Target, the Betaproteobacteria cell-shape protein CcmA (possibly a single domain of it): MPAERLDAINSRIAEDAVFDGSLSTTEPDLGLRIDGTLHGPVYLGMGGTIHIGPKGVVLDTVIEADHILIEGQVRGTVLARQTLELTGTASLLGDVVYGTLLDVHAGAKLRGRIEYRPLVDEPEGA

Starting antibody Fv, heavy and light variable domains: VH: QVQLVQSGAEVRKPGASVKVSCKASGDSPYYYVDSWVRQAPGQGLEWMGSILPVISKPAYAQKFQGRVTITADESTSTAYMELSSLRSEDTAIYYCARHALVDPESWSWGKGTLVTVSS VL: DIQMTQSPSTLSASIGDRVTITCRASEGIHDDLAWYQQKPGKAPKLLIYKASSLKSGAPSRFSGSGSGTDFTLTISSLQPDDFATYYCQQQGPLKHTFGGGTKLEIK

Here is the predicted structure of the unmutated complex.
Amino acid sequence: MPAERLDAINSRIAEDAVFDGSLSTTEPDLGLRIDGTLHGPVYLGMGGTIHIGPKGVVLDTVIEADHILIEGQVRGTVLARQTLELTGTASLLGDVVYGTLLDVHAGAKLRGRIEYRPLVDEPEGA
Amino acid sequence: QVQLVQSGAEVRKPGASVKVSCKASGDSPYYYVDSWVRQAPGQGLEWMGSILPVISKPAYAQKFQGRVTITADESTSTAYMELSSLRSEDTAIYYCARHALVDPESWSWGKGTLVTVSS
Amino acid sequence: DIQMTQSPSTLSASIGDRVTITCRASEGIHDDLAWYQQKPGKAPKLLIYKASSLKSGAPSRFSGSGSGTDFTLTISSLQPDDFATYYCQQQGPLKHTFGGGTKLEIK
Repeated sequence: MPAERLDAINSRIAEDAVFDGSLSTTEPDLGLRIDGTLHGPVYLGMGGTIHIGPKGVVLDTVIEADHILIEGQVRGTVLARQTLELTGTASLLGDVVYGTLLDVHAGAKLRGRIEYRPLVDEPEGA
Repeated sequence: QVQLVQSGAEVRKPGASVKVSCKASGDSPYYYVDSWVRQAPGQGLEWMGSILPVISKPAYAQKFQGRVTITADESTSTAYMELSSLRSEDTAIYYCARHALVDPESWSWGKGTLVTVSS
Repeated sequence: DIQMTQSPSTLSASIGDRVTITCRASEGIHDDLAWYQQKPGKAPKLLIYKASSLKSGAPSRFSGSGSGTDFTLTISSLQPDDFATYYCQQQGPLKHTFGGGTKLEIK
């Protein structure tokens, strides 16, 4: 995940916070950092970034954005329209879709289905 | 924006199966869900199940588990609902709807398909 | 599955009345609750989403309130076009359980 994209994140669920509900916005280029617990779905519009920090926990839900970086724990469905990155501390239980880039660091734990779905259909078998 | 065209009315005998289709045209959400809701004559709305086609992930109402199968064909933008072991109480209008995962205002409804189960 | 219990099942009222319809979820659903209006032979029409947000174009006499398990739809001054059946719906990403409905009839 490019550092400038992470530096542009402008909203945060704090380490001791529990957010229990849905978050949805079509406003472009928004960023959400999750250091606490998220129990509900998230949709960020075009250019959106979700960054789940090392202590972040996402439970029983669906998250969708262009770019998703996971350092913490996710149980649910992850829909990265473009890039998905799991660091070595990440744990993901569920299904994943990515559009351009999947980067899984050594030590990451992933259990579930992984689906590559390109932004533009590839004419010769992808 | 999205328009949903459902297959035509069906008549079936008890014990048979029926498969209803729902074809979308227009601008769908980037990731969408296709949902199936039925309504028997004089009865309320009853959610049967949904599918997230990108990962072929269905969810079913407990009442229909084991009798309903929801599938999708992304290349034709068409969802299908198949109900087996039909009974007379399955006589209903079957609606499809397409929507974004977390946007209630994105719901677009089909016009419904009448399925009649009679001997 | 989450169960949605809606009351009353039938409500008789006169034009100009204030009408209240309730919905209870079997477990907490926060504000992920929608209200629909349906007339005979038509698909349901969204009125309220996220418990209290009025859909664009819906009449301002409709309002919703509640969170967690207990929700209310209010029609502040009943109009002739409001005689219909009303449904609450739990709105998960894939699961969308409806309440049993409230038929609003002219007295």

Numbering is sequential along each chain rather than by an antibody scheme. The site on the target spans a series of strands and their adjoining loops. The strands present nonpolar residues such as Y43, V62, L79 and V97 among charged ones such as E64, D95, R113 and R117, while the loops contribute S22, P41, M46 and R81.

All structures and binding effects described here are computed, and none has been measured. Each trial modifies the best design so far, called the reference, and is compared with it. The first reference is the starting Fv, for which no binding pose is reliably predicted.

## Trial 1: heavy 31

Heavy Y31R replaces an aromatic ring in CDR-H1 with a flexible, positively charged side chain. Without a reliable starting pose, the tyrosine has no assignable partners. The variant is predicted to bind less well. Its placement is also uncertain, so contacts cannot explain the decline, and the reference is unchanged.

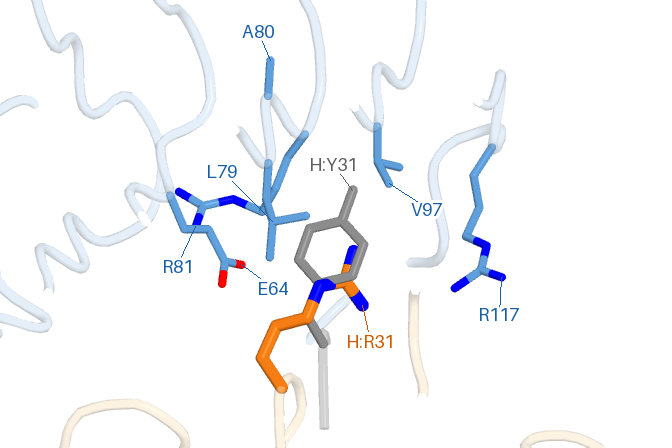
Heavy Y31R is shown with target E64, L79, R81 and V97, with the old side chain in gray, the new one in orange and target residues in blue. These views use one predicted model apiece and draw its polar contacts as dashes; the text counts only contacts that most of the models share.

## Trial 2: heavy 55 and 102

Heavy I55L moves a side-chain branch in CDR-H2, and heavy V102S exchanges a nonpolar group for a hydroxyl in CDR-H3. Neither original residue has known contacts at this stage. With both present, the binder's hold is expected to loosen. No dependable pose emerges, and the loss cannot be assigned to either substitution. The pair is not kept.

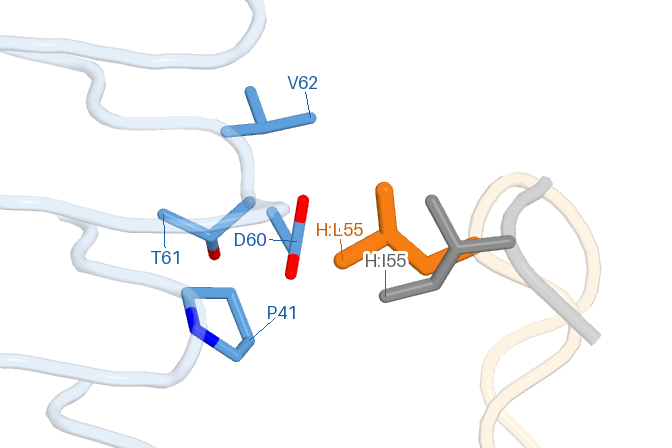
Heavy I55L is shown near target P41, D60, T61 and V62, with the old binder laid onto the new pose.

## Trial 3: heavy 30

Heavy Y30F removes the hydroxyl from a CDR-H1 tyrosine whose partners are likewise undefined. When it is introduced, predicted binding improves, and the variant becomes the reference.

The complex now has a credible pose. Heavy F30 lies against target R81 and L119, and its backbone hydrogen-bonds to target R117. A ring suits both leucine and the aliphatic stem of arginine, although with no earlier pose to compare, the reason that losing the hydroxyl helps here is unclear.

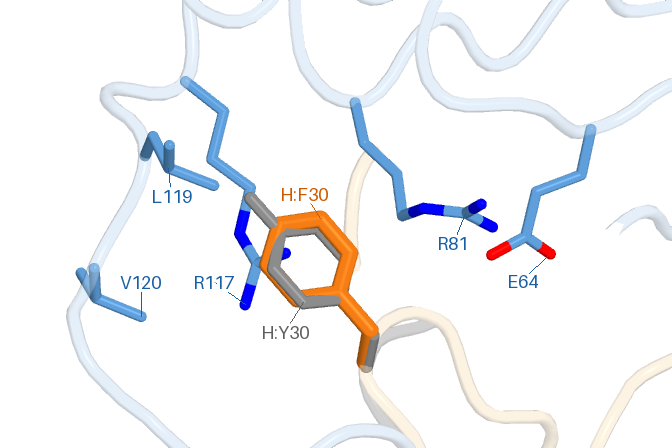
Heavy Y30F is shown with target R81, R117 and L119.

## Trial 4: heavy 28 and 52

Heavy S28T adds a methyl group to a CDR-H1 residue that grazes target G125. Heavy L52E puts a carboxylate in place of a CDR-H2 leucine in light contact with target T77 and L79. Their joint effect on modelled target engagement is a large reduction.

The variant can no longer be placed reliably. A charge beside target L79 may be costly to shield from water, but the threonine is not tested separately and could contribute. Both substitutions are dropped.

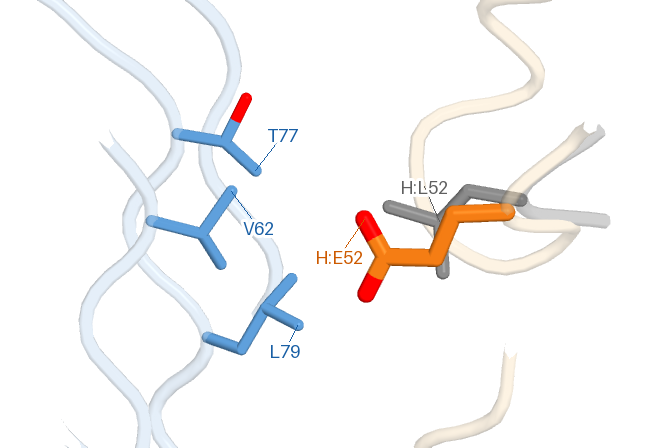
Heavy L52E is shown near target V62, T77 and L79, with the variant laid onto the earlier design's pose.

## Trial 5: heavy 31 and light 30

Heavy Y31F removes the hydroxyl from a ring resting on target E64, L79, R81, V97 and R117. Light H30Y replaces a CDR-L1 histidine that lies against target D20 and G21 and hydrogen-bonds to D20, including its backbone. Predicted binding of the double variant is impaired.

Its pose is uncertain. Disturbing polar groups on both chains at once may unsettle the complex, but this trial cannot apportion the effect. The reference stands.

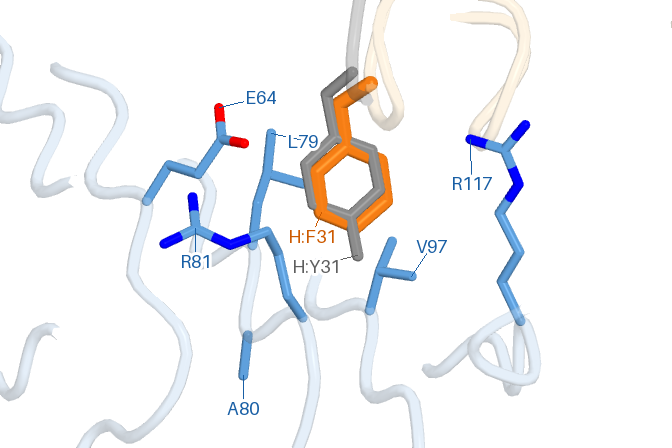
Heavy Y31F is shown with target E64, L79, A80, R81, V97 and R117.

## Trial 6: heavy 30

Heavy F30G deletes the side chain that covers target R81 and L119, at a residue whose backbone bonds to target R117. With glycine here, the hold on the target is predicted to loosen greatly.

No well-defined complex remains. Glycine offers no packing surface and makes the loop more flexible, and either effect could account for the loss. Heavy F30 stays in the reference.

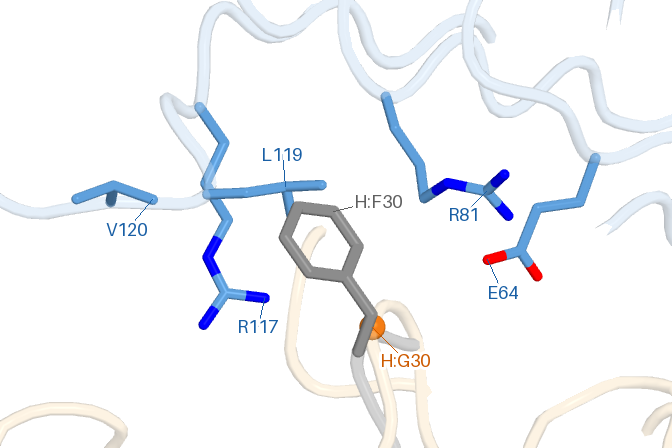
Heavy F30G is shown with target R81, R117 and L119.

## Trial 7: light 32

Light D32M replaces a CDR-L1 aspartate, hydrogen-bonded to target S22, with a longer, uncharged side chain. On its introduction, computed binding improves, and the substitution is carried forward.

The methionine settles against target P41. The aspartate's bond is gone, as is one from light K50 to target S22. Nonpolar packing on the proline ring probably outweighs these bonds, which must compete with water.

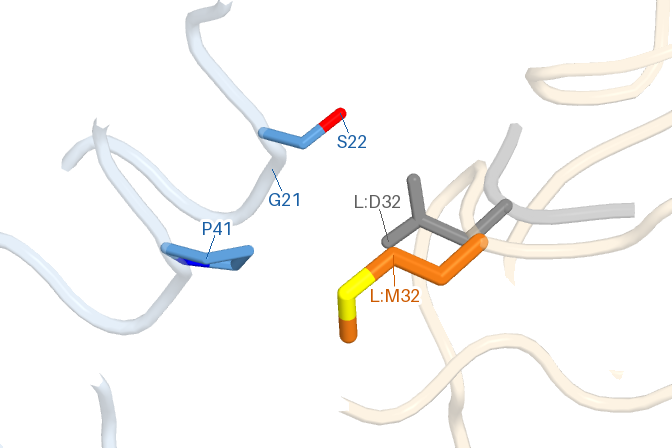
Light D32M is shown with target G21, S22 and P41.

## Trial 8: heavy 30 and 55

Heavy F30Y restores the original tyrosine where phenylalanine contacts target R81 and L119 and bonds through its backbone to target R117. Heavy I55L alters a residue that lies on target D95 and E115, with a backbone hydrogen bond to target R113. Predicted engagement is improved relative to the reference, and both substitutions are adopted.

Heavy Y30 keeps the packing on target R81 and L119, though the bond to R117 is absent from this model. Heavy L55 retains its backbone bond and packs against target D95, V97 and R113, while light D31 gains a hydrogen bond to the backbone of target S22. Leucine's reach toward target V97 is a plausible benefit, but neither substitution is isolated. Heavy I55L also belongs to the unfavorable pair in trial 2, so its companions or background evidently matter.

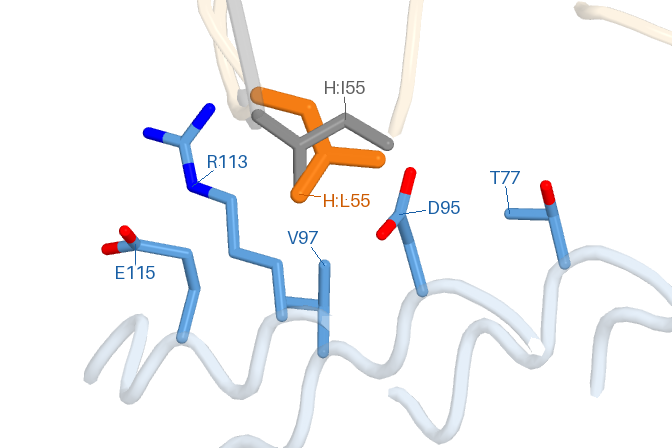
Heavy I55L is shown with target D95, V97, R113 and E115.

## Trial 9: heavy 55

Heavy L55Q puts a polar amide where leucine meets target D95, V97 and R113. Binding of this variant is predicted to be severely impaired, and leucine is retained.

The glutamine variant has no trustworthy pose. Despite the surrounding charges, this position appears to need a nonpolar side chain, which can rest on valine and on the carbon portions of the charged residues.

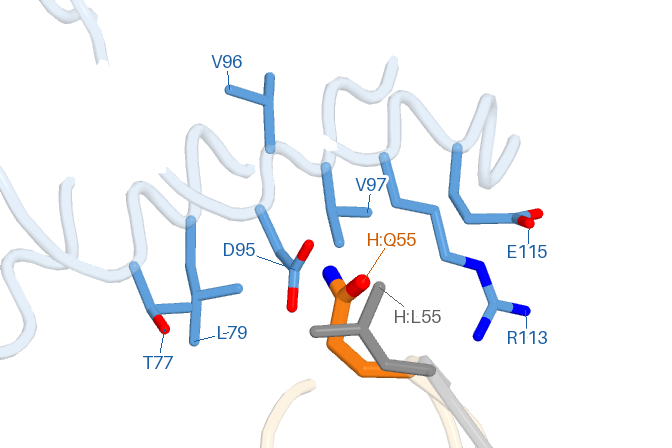
Heavy L55Q is shown near target D95, V97, R113 and E115, with the variant laid onto the earlier design's pose.

## Trial 10: heavy 31

Heavy Y31F is now made alone. In the current reference, the tyrosine lies on target E64, L79, R81 and V97 and hydrogen-bonds to the backbone of target A80. With phenylalanine present, the binder's hold is expected to tighten, and this design becomes the reference.

The ring keeps the same packing partners and adds target R117, while the bond to target A80 disappears. Without its hydroxyl, the ring may sit more comfortably over target L79 and V97. The contrast with trial 5 could reflect the absence of light H30Y or the substitutions adopted since.

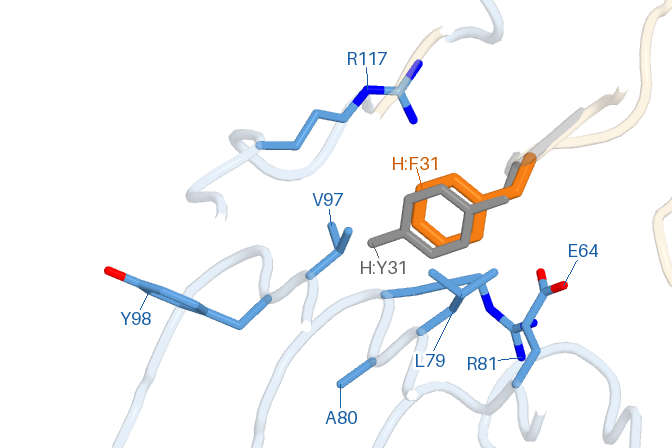
Heavy Y31F is shown with target E64, L79, A80, R81, V97 and R117.

## Trial 11: heavy 30

Heavy Y30W enlarges a ring that currently touches target R81 and V120. The tyrosine also hydrogen-bonds to the backbone of target V120 and, through its own backbone, to target R117. When tryptophan is introduced, predicted binding declines.

Heavy W30 packs on target R81 and L119 and preserves the R117 bond, but the contacts with V120 are lost. Light H30 also leaves target H39. The larger ring may shift the whole Fv, suggesting that a single ring fits better. Tyrosine is kept.

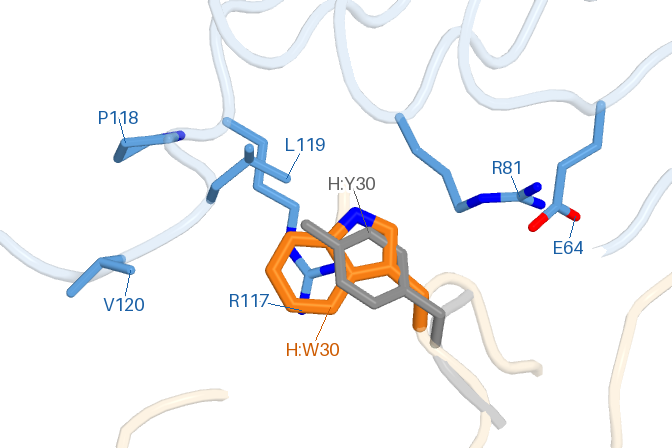
Heavy Y30W is shown with target R81, R117, L119 and V120.

## Trial 12: light 30

Light H30Y, this time alone, replaces a histidine that hydrogen-bonds to target D20 and rests against target D20 and H39. Modelled engagement is comparable to that of the reference, which is left as it is.

The tyrosine maintains the packing but not the hydrogen bond. That bond therefore seems dispensable in this background, or is offset by the larger ring.

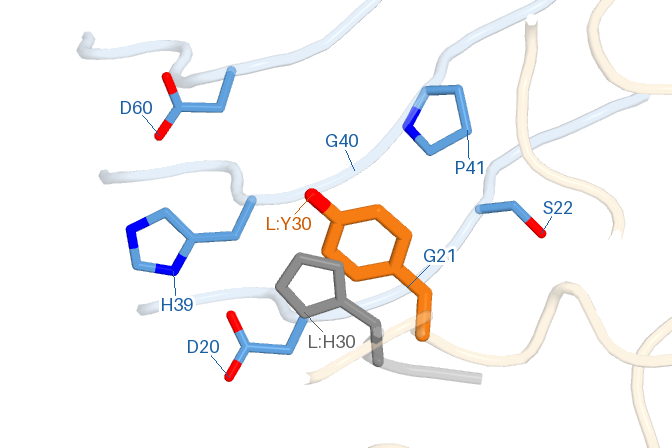
Light H30Y is shown with target D20, G21 and H39.

## Trial 13: heavy 31

Heavy F31L substitutes a branched aliphatic side chain for the ring spanning target E64, L79, R81, V97 and R117. Predicted binding is greatly impaired, and phenylalanine stays.

Leucine reaches only target L79. Neighboring heavy Y30 leaves target V120, packs on target P118 and bonds to the backbones of target R117 and P118, evidently without compensating. Hydrophobicity alone seems insufficient at heavy 31, where a broad, flat ring can bridge several target side chains.

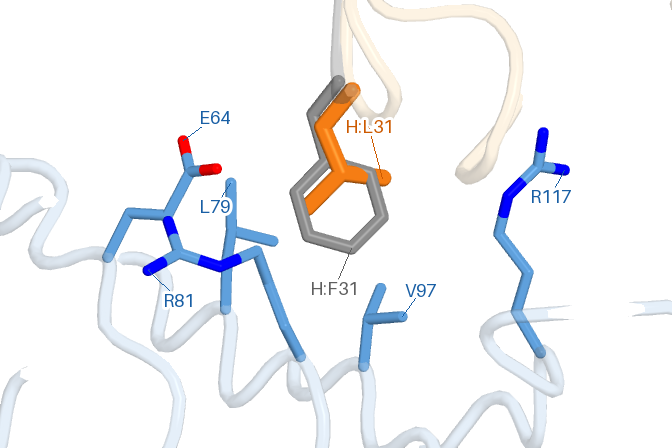
Heavy F31L is shown with target E64, L79, R81, V97 and R117.

## Trial 14: heavy 27 and 29

Heavy D27Q removes a negative charge from CDR-H1, and heavy P29K replaces a rigid proline with a flexible, positive lysine. Neither original residue has a persistent target contact. With both present, the hold is predicted to tighten greatly, and the pair is adopted.

The pose shifts. Heavy Q27 still has no steady partner, but heavy K29 lies against target M46. Heavy Y30 moves from target V120 to G45 and M46, and the backbone of heavy F31 gains a hydrogen bond to target E64. Contacts of heavy F31 with target R117 and heavy L101 with target V62 are given up. Removing proline may let the loop reseat, and the more positive charge may suit the vicinity of target E64, but the two contributions cannot be separated.

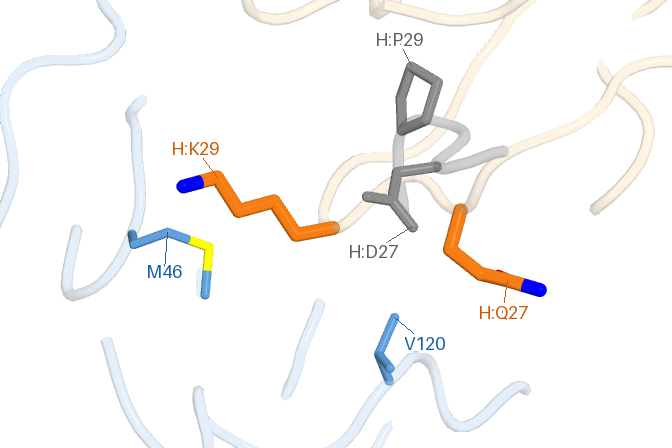
Heavy P29K and D27Q are shown with target M46 and V120, with the old binder laid onto the new pose.

## Final design

The design from trial 14 is the best overall, with a confidently modelled interface and much better predicted binding than the start. It carries heavy D27Q, P29K, Y31F and I55L, together with light D32M.

Final sequence: VH: QVQLVQSGAEVRKPGASVKVSCKASGQSKYFYVDSWVRQAPGQGLEWMGSILPVLSKPAYAQKFQGRVTITADESTSTAYMELSSLRSEDTAIYYCARHALVDPESWSWGKGTLVTVSS VL: DIQMTQSPSTLSASIGDRVTITCRASEGIHDMLAWYQQKPGKAPKLLIYKASSLKSGAPSRFSGSGSGTDFTLTISSLQPDDFATYYCQQQGPLKHTFGGGTKLEIK

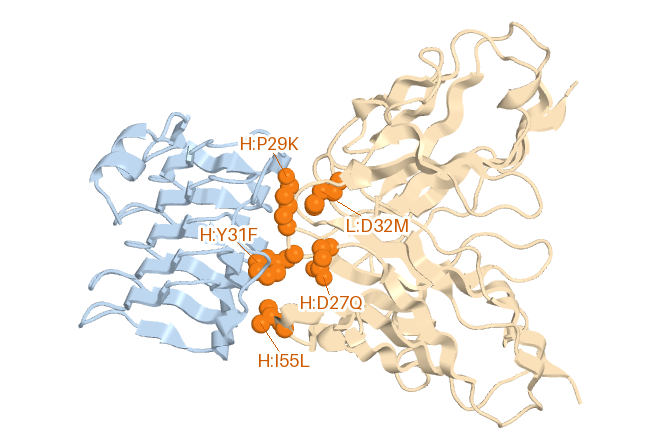
The whole final complex is shown with the target in pale blue, the binder in pale orange and side chains that differ from the start as orange spheres.

## What the predictions favor

The predictions favor an interface built around aromatic residues in CDR-H1. Heavy 31 does best as phenylalanine, covering target E64, L79, R81, V97 and L119. Heavy 30 suits a single ring, tyrosine or phenylalanine, against target R81. Glutamine and lysine at heavy 27 and 29 are favored as a pair, with the loop reaching target M46. Heavy 55 needs a nonpolar side chain such as leucine near target V97, and light 32 favors methionine over aspartate beside target P41. Light 30 is more permissive, accepting histidine or, in the later background, tyrosine.

The final model also includes salt bridges from heavy K57 to target D95 and from heavy E74 to target R117, and CDR-H3 packing on target S24, T26 and Y43. None of these is tested by a single substitution.

The predictions disfavor glycine or tryptophan at heavy 30, leucine or arginine at heavy 31, and glutamine at heavy 55. Heavy L52E, S28T and V102S warrant caution, although each appears only within an unfavorable pair. Overall, this target is predicted to reward well-fitted nonpolar packing, even at the cost of an individual side-chain hydrogen bond.